# An antibody Fv against an archaeal toxin, mutation by mutation

The surface this antibody covered lay on an archaeal toxin, or possibly one domain of it, and consisted mostly of loops, with some helix and strand. The heavy chain sat over a largely hydrophobic patch, while the light chain met an acidic loop containing two tyrosines. All the structures and binding effects described here were computational predictions, not measurements.

Target sequence: MITWKNKPLIPDHNRNADGEMVELGLEIYQVIELLETGAEISRRKKGIIEKWCHRGQSIYIVAVEDYEDYWLIRHVGKIRATKDKLKIMRGEHHA

Starting Fv: VH: QVQLVQSGAEVKKPGASVKLSCKASGYTFTKYFIHWVRQAPGQSLEWLGWIEPKFNIIQYSQKFQDRVTITRDTSARTSYMELSSLRSGDTAVYFCARDEGGRLRGVLIYWGKGTLVTVSS VL: DIQMTQSPDSLAVSLGERATINCKSSQSLYSKSHKGNRLAWYQQKPGQPPKVLIYWASDRASGVPDRFSASGSGTDFTLTISSLQAADVAVYYCHQFSPLSQTFGQGTKVEIK

The predicted pose of the binder on its target:
Amino acid sequence: MITWKNKPLIPDHNRNADGEMVELGLEIYQVIELLETGAEISRRKKGIIEKWCHRGQSIYIVAVEDYEDYWLIRHVGKIRATKDKLKIMRGEHHA
Amino acid sequence: QVQLVQSGAEVKKPGASVKLSCKASGYTFTKYFIHWVRQAPGQSLEWLGWIEPKFNIIQYSQKFQDRVTITRDTSARTSYMELSSLRSGDTAVYFCARDEGGRLRGVLIYWGKGTLVTVSS
Amino acid sequence: DIQMTQSPDSLAVSLGERATINCKSSQSLYSKSHKGNRLAWYQQKPGQPPKVLIYWASDRASGVPDRFSASGSGTDFTLTISSLQAADVAVYYCHQFSPLSQTFGQGTKVEIK
């Protein structure tokens, strides 16, 4: 079983993260690549990590939650890579 | 109604392999894990592993990981468990069970009737 | 692996009397993310698969009579049958249901005295 940060990933079947992966053509190993290469976006909830990955005209989004023994994939998505979104990824939040 | 229908009894010699099936009905097969659990005569239950059937995510018991293989065929709504290098201590009833997902992940509510595997020379 | 030890191995109780089964785990079963203990209790009668009675240490499964109750936390857990009936003659198992490794106790056989 392939892992990220020493824990496997399991899609959230209740929130339709499994369906989102199918729509985007993503397998588990590709979600891990997005997690490894993506820019971490502001902390939402303790134990939740959100990554944005710029790919061409799109930004791929992955959100995972720490379930102690595994990562729950809460969401995968694809949005248009607008200038505002790219600023967010580059840390141009200037906080 | 959730139903798990298991394959028929097997008699095997030591050193052989056995492949058991568990056909699911009454729910969306890819939304729930299938667990495999065995019970030797007069003994406790032993968990063998589970499969998440959508993305083929599999967790094995450390005790059995070298000999057990769990698979599925999503179009047939069926999980399989294969145990290799059989020995007399593998004589047991082998159950499949579905967990409930979410907060009830790992809680085994729906069970098959079990398949008896007898290993004798 | 988390070891699960039940006591007693067998128990004889008169009809209508209280039966108490204990289960100890080698590690805490408390889950911070779920705010509960990953412990379930199963009843098994001859020739049948197990039937879940209790999950999350104290929550009764649907259709389970209220004479079945359970408590405990961390490493120490108890199943109680408040008034034993003939239908309760069975073997009872505790189960820790960690996602990566699951373990059952050795079982407790409950009989009518």

We numbered residues sequentially along each chain. At the start, heavy-chain CDR-H1 and CDR-H2 covered the target's Met1, Ile10, Pro11, His13, Asp18, Met21 and Ile28. Light-chain CDR-L1 and CDR-L3 held the target's Tyr67, Glu68, Asp69 and Tyr70. Each variant was built from the best design so far and compared with it.

## Heavy-chain Phe55Asn + Ile57Gln

The Phe55Asn + Ile57Gln variant was predicted to bind much more weakly. In CDR-H2, Phe55 had rested on the target's Pro11, Asp18 and Met21, and Ile57 on its Met1 and Ile28. The variant had no reliable pose, but two polar amides probably made a poor cover for this greasy surface.

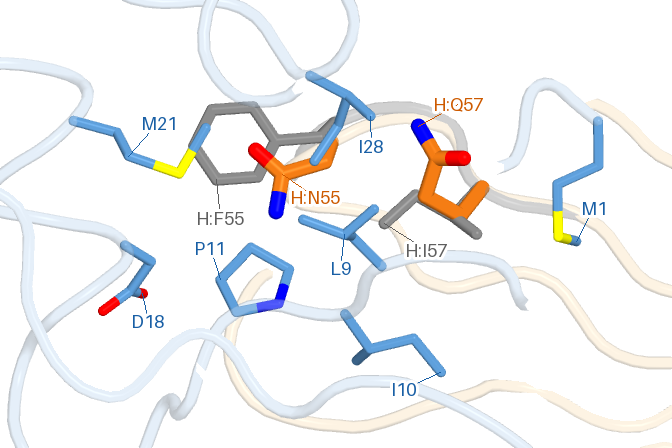
Heavy-chain Phe55Asn + Ile57Gln overlaid on the earlier pose, with old side chains gray, new ones orange, and target residues including Pro11, Met21 and Ile28 blue. Throughout, dashed lines are the polar contacts of just the one model drawn; the text follows the consensus of the predictions, so the two can differ.

## Heavy-chain Arg105Gly + light-chain Ser31Ile

Together, Arg105Gly + Ser31Ile were predicted to weaken binding sharply. Heavy-chain Arg105, in CDR-H3, had only grazed the target's His13, while light-chain Ser31, in CDR-L1, had hydrogen-bonded to its Glu68. Isoleucine could not supply that bond and glycine may have loosened its loop, but without a dependable pose we could not divide the blame.

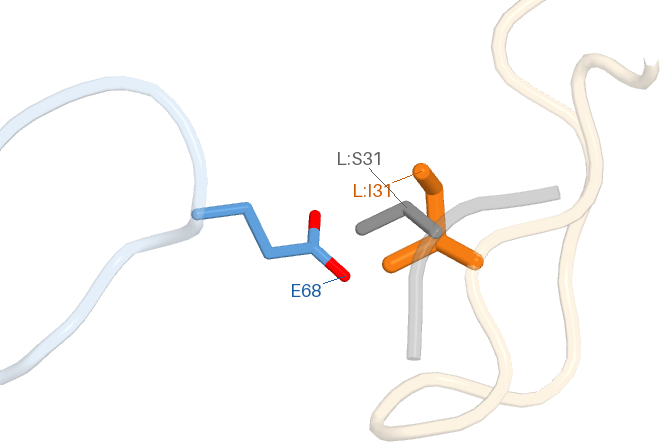
Light-chain Ser31Ile overlaid on the earlier pose beside target Glu68.

## Light-chain Pro99Leu

With Pro99Leu, the antibody was predicted to bind much more tightly. In CDR-L3, leucine kept proline's packing against the target's Tyr70 and added a backbone hydrogen bond to its Asp69. Proline lacks a backbone NH, so the swap plausibly freed a donor for this acidic loop.

Elsewhere, heavy-chain Trp50 reached target Pro8, heavy-chain Arg105 hydrogen-bonded to target Tyr70, and light-chain Ser33 hydrogen-bonded to target Glu68. This became the best design so far.

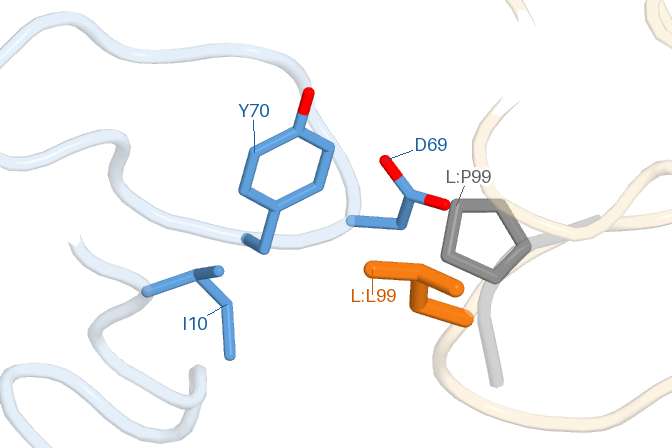
Light-chain Pro99Leu with target Ile10, Asp69 and Tyr70.

## Heavy-chain Lys31Arg + Phe55Arg

Lys31Arg + Phe55Arg was predicted to weaken binding greatly. Lys31, in CDR-H1, had lain against the target's His13 and formed a salt bridge with its Asp18. Arginine preserved that charge, so the likelier culprit was a charged group replacing Phe55 over the target's Pro11 and Met21. No trustworthy pose emerged to check this.

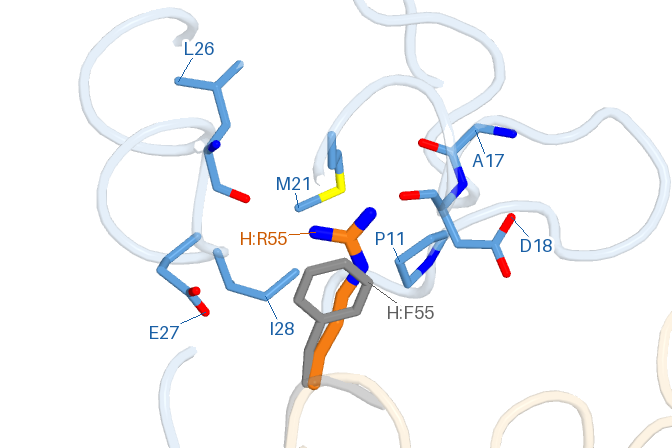
Heavy-chain Phe55Arg overlaid on the earlier pose near target Pro11, Asp18 and Met21.

## Heavy-chain Ile57Phe

The single mutation Ile57Phe was predicted to make binding far weaker. By this stage, Ile57 nestled among the target's Met1, Ile10, Pro11 and Ile28. Phenylalanine left the pose uncertain despite being hydrophobic too, suggesting that size and shape mattered here.

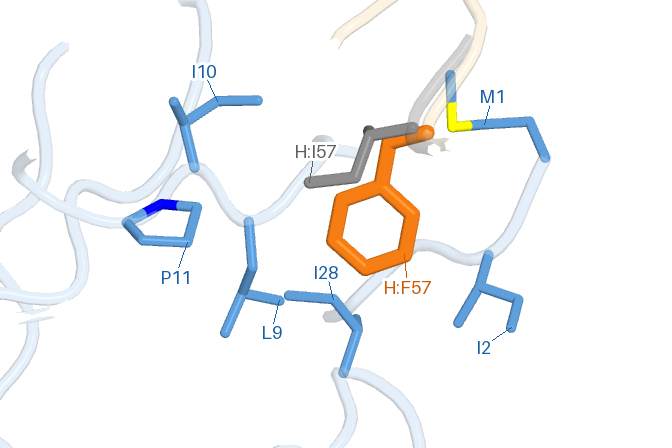
Heavy-chain Ile57Phe overlaid on the earlier pose among target Met1, Ile10, Pro11 and Ile28.

## Light-chain Ser33Asp

Predicted binding was much weaker with Ser33Asp. In CDR-L1, serine had leaned on the target's Tyr67 and hydrogen-bonded to its Glu68 through both side chain and backbone. Aspartate touched both residues but lost those bonds and placed a negative charge beside the glutamate, making repulsion a likely explanation. Heavy-chain Arg105 also lost its bond to target Tyr70.

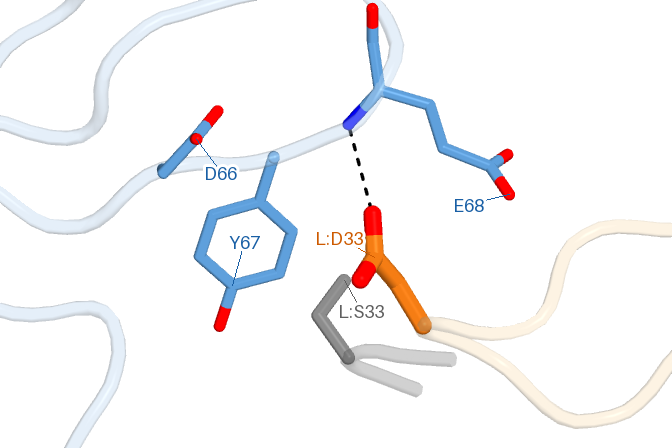
Light-chain Ser33Asp with target Asp66, Tyr67 and Glu68.

## Heavy-chain Phe55Tyr + light-chain Arg38Lys

The Phe55Tyr + Arg38Lys variant was predicted to bind more weakly. Heavy-chain Tyr55 kept phenylalanine's contacts, reached target Ile28 and hydrogen-bonded to the backbone of target Asp18. The salt bridge to Asp18 passed from heavy-chain Lys31 to Lys54.

In CDR-L1, light-chain Arg38 had formed salt bridges with target Glu68 and Asp69 and a hydrogen bond to the backbone of target Tyr67. Lysine kept only the Asp69 bridge. Losing arginine's broad, branched head may have outweighed any benefit from tyrosine, though neither mutation was tried alone.

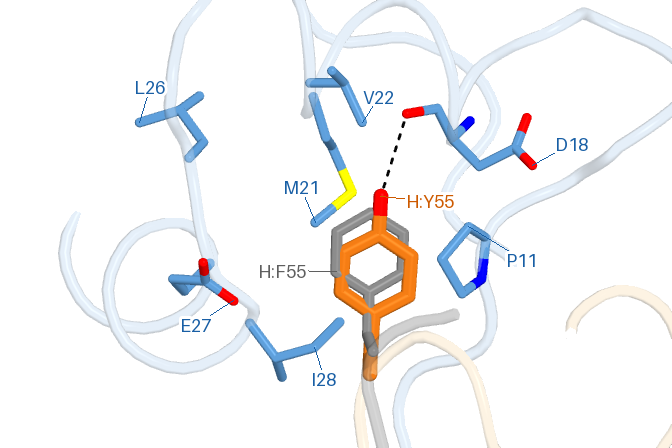
Heavy-chain Phe55Tyr with target Pro11, Asp18, Met21 and Ile28.

## Heavy-chain Arg105Gln

On its own, Arg105Gln was predicted to weaken binding. Arginine had lain against the target's Ile10 and hydrogen-bonded to its Tyr70, whereas glutamine made no lasting contact. A shorter polar side chain apparently served this spot poorly. Nearby contacts shifted too, and light-chain Arg38 lost its bond to the backbone of target Tyr67.

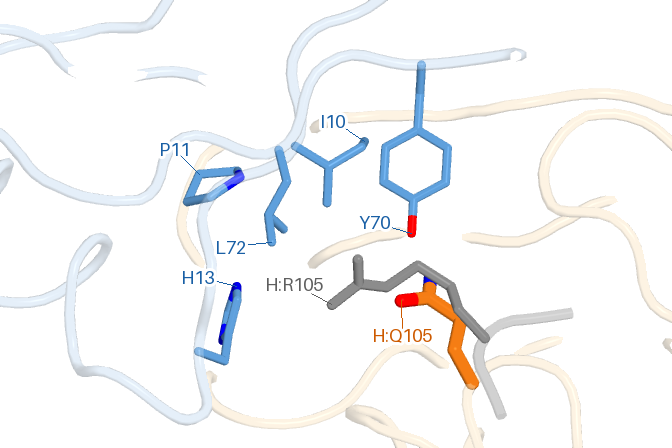
Heavy-chain Arg105Gln with target Ile10, Pro11, His13 and Tyr70.

## Heavy-chain Glu52Leu

Glu52Leu left predicted binding about the same. In CDR-H2, glutamate had touched and hydrogen-bonded to the target's His13, while leucine only brushed its Ile10 and Pro11. Neighbors seemed to compensate: heavy-chain Lys31 hydrogen-bonded to His13, and Lys54 took over its salt bridge to target Asp18. The mutation was not kept.

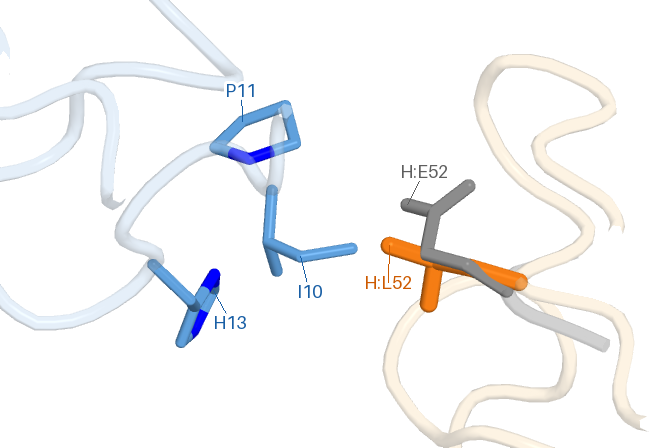
Heavy-chain Glu52Leu with target Ile10, Pro11 and His13.

## Heavy-chain Glu52Pro

At the same position, Glu52Pro was predicted to bind far more weakly. No convincing pose was found. Since leucine had given up the bond to target His13 without penalty, proline's constraint on the CDR-H2 backbone was the more plausible cause.

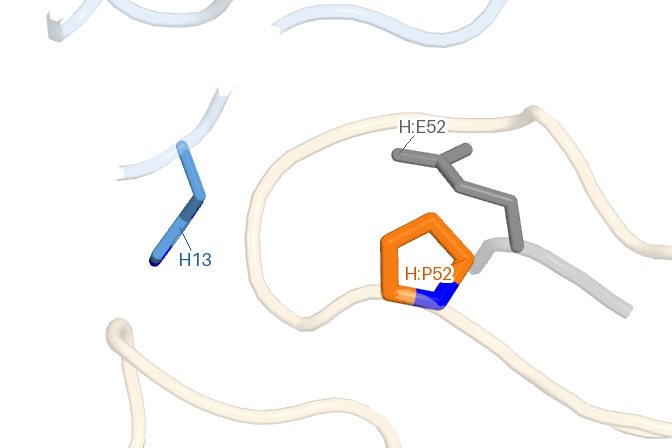
Heavy-chain Glu52Pro with target His13.

## Heavy-chain Ile57Ala + light-chain Leu100Phe

Combining Ile57Ala + Leu100Phe was predicted to weaken binding severely. Alanine presumably left a gap where heavy-chain Ile57 had met the target's Met1, Ile10, Pro11 and Ile28. In CDR-L3, phenylalanine may have crowded the spot where light-chain Leu100 had rested on target Asp69. With the pose unresolved, either could have been responsible.

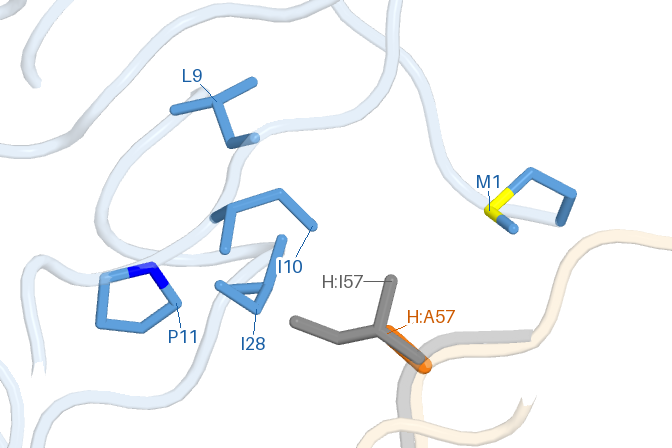
Heavy-chain Ile57Ala overlaid on the earlier pose among target Met1, Ile10, Pro11 and Ile28.

## Light-chain Ser31Thr + Lys32His

With Ser31Thr + Lys32His, predicted binding was essentially unchanged. Threonine lost serine's hydrogen bond to the target's Glu68 and barely reached it. His32 kept lysine's bond to Glu68, understandably for one made through the backbone. Heavy-chain Arg105 also let go of its bond to target Tyr70, so neither lost bond looked essential. The pair was set aside.

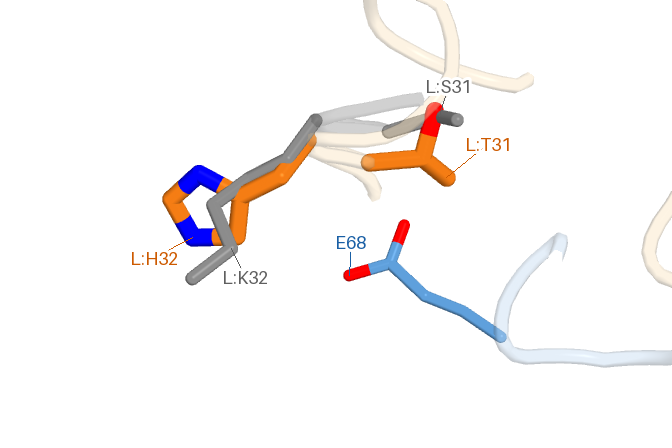
Light-chain Ser31Thr + Lys32His beside target Glu68.

## Heavy-chain Phe55Ala + Ile58Thr

Much weaker binding was predicted for Phe55Ala + Ile58Thr. Ile58, also in CDR-H2, had scarcely touched the target's Met1, whereas Phe55 had covered its Pro11, Asp18 and Met21. The variant never settled into a credible pose. Losing the ring was the natural suspect, although Ile58 may have supported the loop.

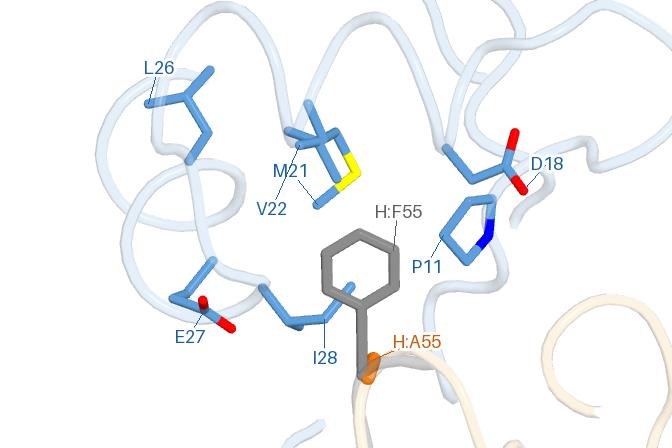
Heavy-chain Phe55Ala overlaid on the earlier pose near target Pro11, Asp18 and Met21.

## Light-chain Ser31Arg

The Ser31Arg variant was predicted to bind more weakly. Arginine lay against the target's Glu68 without forming a salt bridge or replacing serine's hydrogen bond. Light-chain Ser33 lost its backbone bond to Glu68, and Arg38 lost its bond to the backbone of target Tyr67. The bulkier side chain seemed to disturb its neighbors despite its complementary charge.

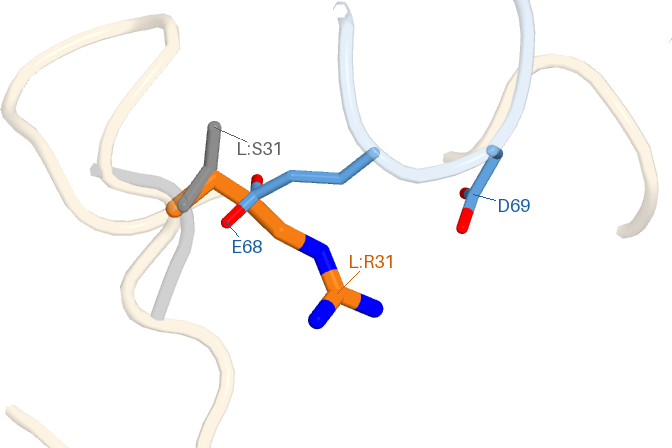
Light-chain Ser31Arg with target Glu68 and Asp69.

## Heavy-chain Phe33Leu + Gly101Leu

Phe33Leu + Gly101Leu was predicted to strengthen binding. In CDR-H3, Gly101 had made no persistent contact, but leucine lay against the target's His13 and Asn14. In CDR-H1, Leu33 only skimmed target Ile10, on which phenylalanine had packed. Heavy-chain Ile57 also lost Ile10, and Arg105 lost its bond to target Tyr70.

The new CDR-H3 packing may have outweighed those losses, though no variant separated the two mutations. Both were carried into the new best design so far.

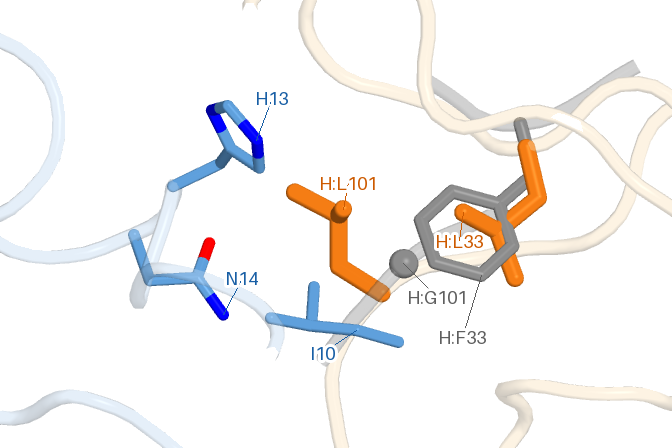
Heavy-chain Phe33Leu + Gly101Leu with target Ile10, His13 and Asn14.

## Light-chain Leu99Glu

Leu99Glu was predicted to weaken binding substantially. Glutamate gave up both the packing on target Tyr70 and the backbone bond to target Asp69, which it hardly touched. Light-chain Ser33 and Arg38 also lost hydrogen bonds to that loop. A backbone NH was apparently not enough when its side chain was acidic.

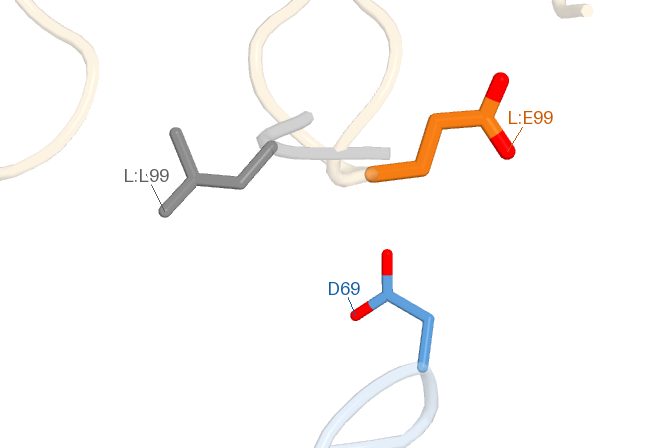
Light-chain Leu99Glu near target Asp69, with the old binder overlaid on the new pose.

## Heavy-chain Gly102Leu + light-chain Ser31Arg

The Gly102Leu + Ser31Arg variant was predicted to bind much more weakly. In CDR-H3, heavy-chain Gly102 had grazed the target's Asn14 and Tyr70. Leucine packed on target His13 instead, and neighboring Leu101 lost Asn14. Light-chain Arg31 now formed a salt bridge with target Glu68, but Arg38 lost its own. Both newcomers seemed to displace existing contacts, and Ser31Arg had already been unfavorable alone.

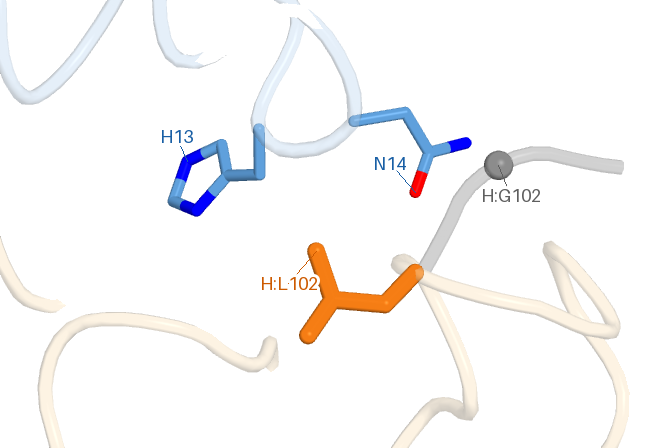
Heavy-chain Gly102Leu near target His13 and Asn14, with the old binder overlaid on the new pose.

## Heavy-chain Asp99Thr + Arg105Leu

With Asp99Thr + Arg105Leu, the antibody was predicted to bind more tightly. By now, Arg105 only brushed the target's Ile10, Pro11, His13 and Tyr70, whereas leucine packed against Ile10 and Tyr70. Heavy-chain Ile57 gained packing on target Pro11, while Lys31 lost a bond to the backbone of target His13.

Hydrophobic fit plausibly helped. Neither aspartate nor threonine at CDR-H3 position 99 made steady contact, but an indirect contribution remained possible. Both mutations were kept.

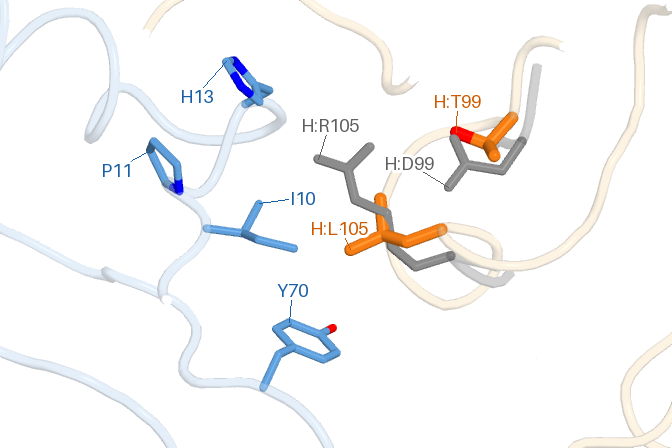
Heavy-chain Asp99Thr + Arg105Leu with target Ile10, Pro11, His13 and Tyr70.

## The resulting design

That last variant was the best overall. It combined light-chain Pro99Leu with heavy-chain Phe33Leu + Asp99Thr + Gly101Leu + Arg105Leu. Its interface was modelled with confidence, and it was predicted to bind much more tightly than the starting antibody.

Final Fv: VH: QVQLVQSGAEVKKPGASVKLSCKASGYTFTKYLIHWVRQAPGQSLEWLGWIEPKFNIIQYSQKFQDRVTITRDTSARTSYMELSSLRSGDTAVYFCARTELGRLLGVLIYWGKGTLVTVSS VL: DIQMTQSPDSLAVSLGERATINCKSSQSLYSKSHKGNRLAWYQQKPGQPPKVLIYWASDRASGVPDRFSASGSGTDFTLTISSLQAADVAVYYCHQFSLLSQTFGQGTKVEIK

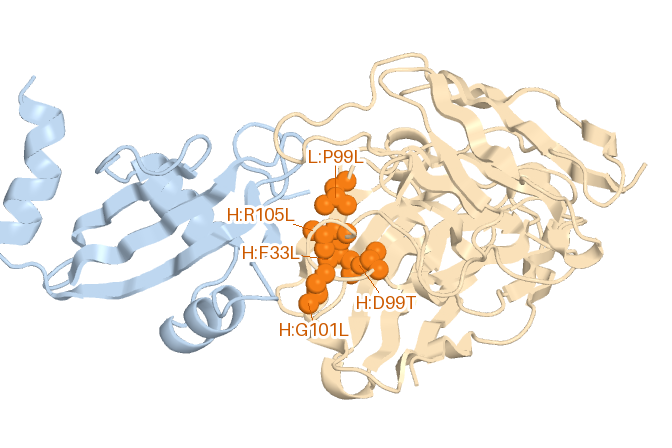
The whole final complex, with the target pale blue, the binder pale orange and side chains that differ from the start as orange spheres.

## What this target wanted from a binder

On the heavy chain, the predictions favored well-fitted hydrophobic side chains: Trp50 on target Pro8 and Ile10, an aromatic ring at 55 over target Pro11 and Met21, and isoleucine at 57 against target Pro11 and Ile28. They also favored leucine at 101 against target His13 and Asn14, and at 105 against target Ile10 and Tyr70, though each arrived with a companion mutation. Heavy-chain Lys31 paired with target Asp18, while Glu52's bond to target His13 appeared replaceable.

On the light chain, the predictions favored hydrogen-bond donors facing the target's acidic loop: small hydroxyl side chains at 31 and 33 near its Glu68, and Arg38 spanning its Glu68 and Asp69. The clearest single gain came from light-chain Leu99, which combined a backbone bond to target Asp69 with packing on target Tyr70.

The predictions argued against acidic residues at light-chain 33 and 99, arginine at light-chain 31, proline at heavy-chain 52, phenylalanine at heavy-chain 57 and glutamine at heavy-chain 105. On evidence from paired mutations only, they also disfavored small or strongly polar replacements at heavy-chain 55 and 57.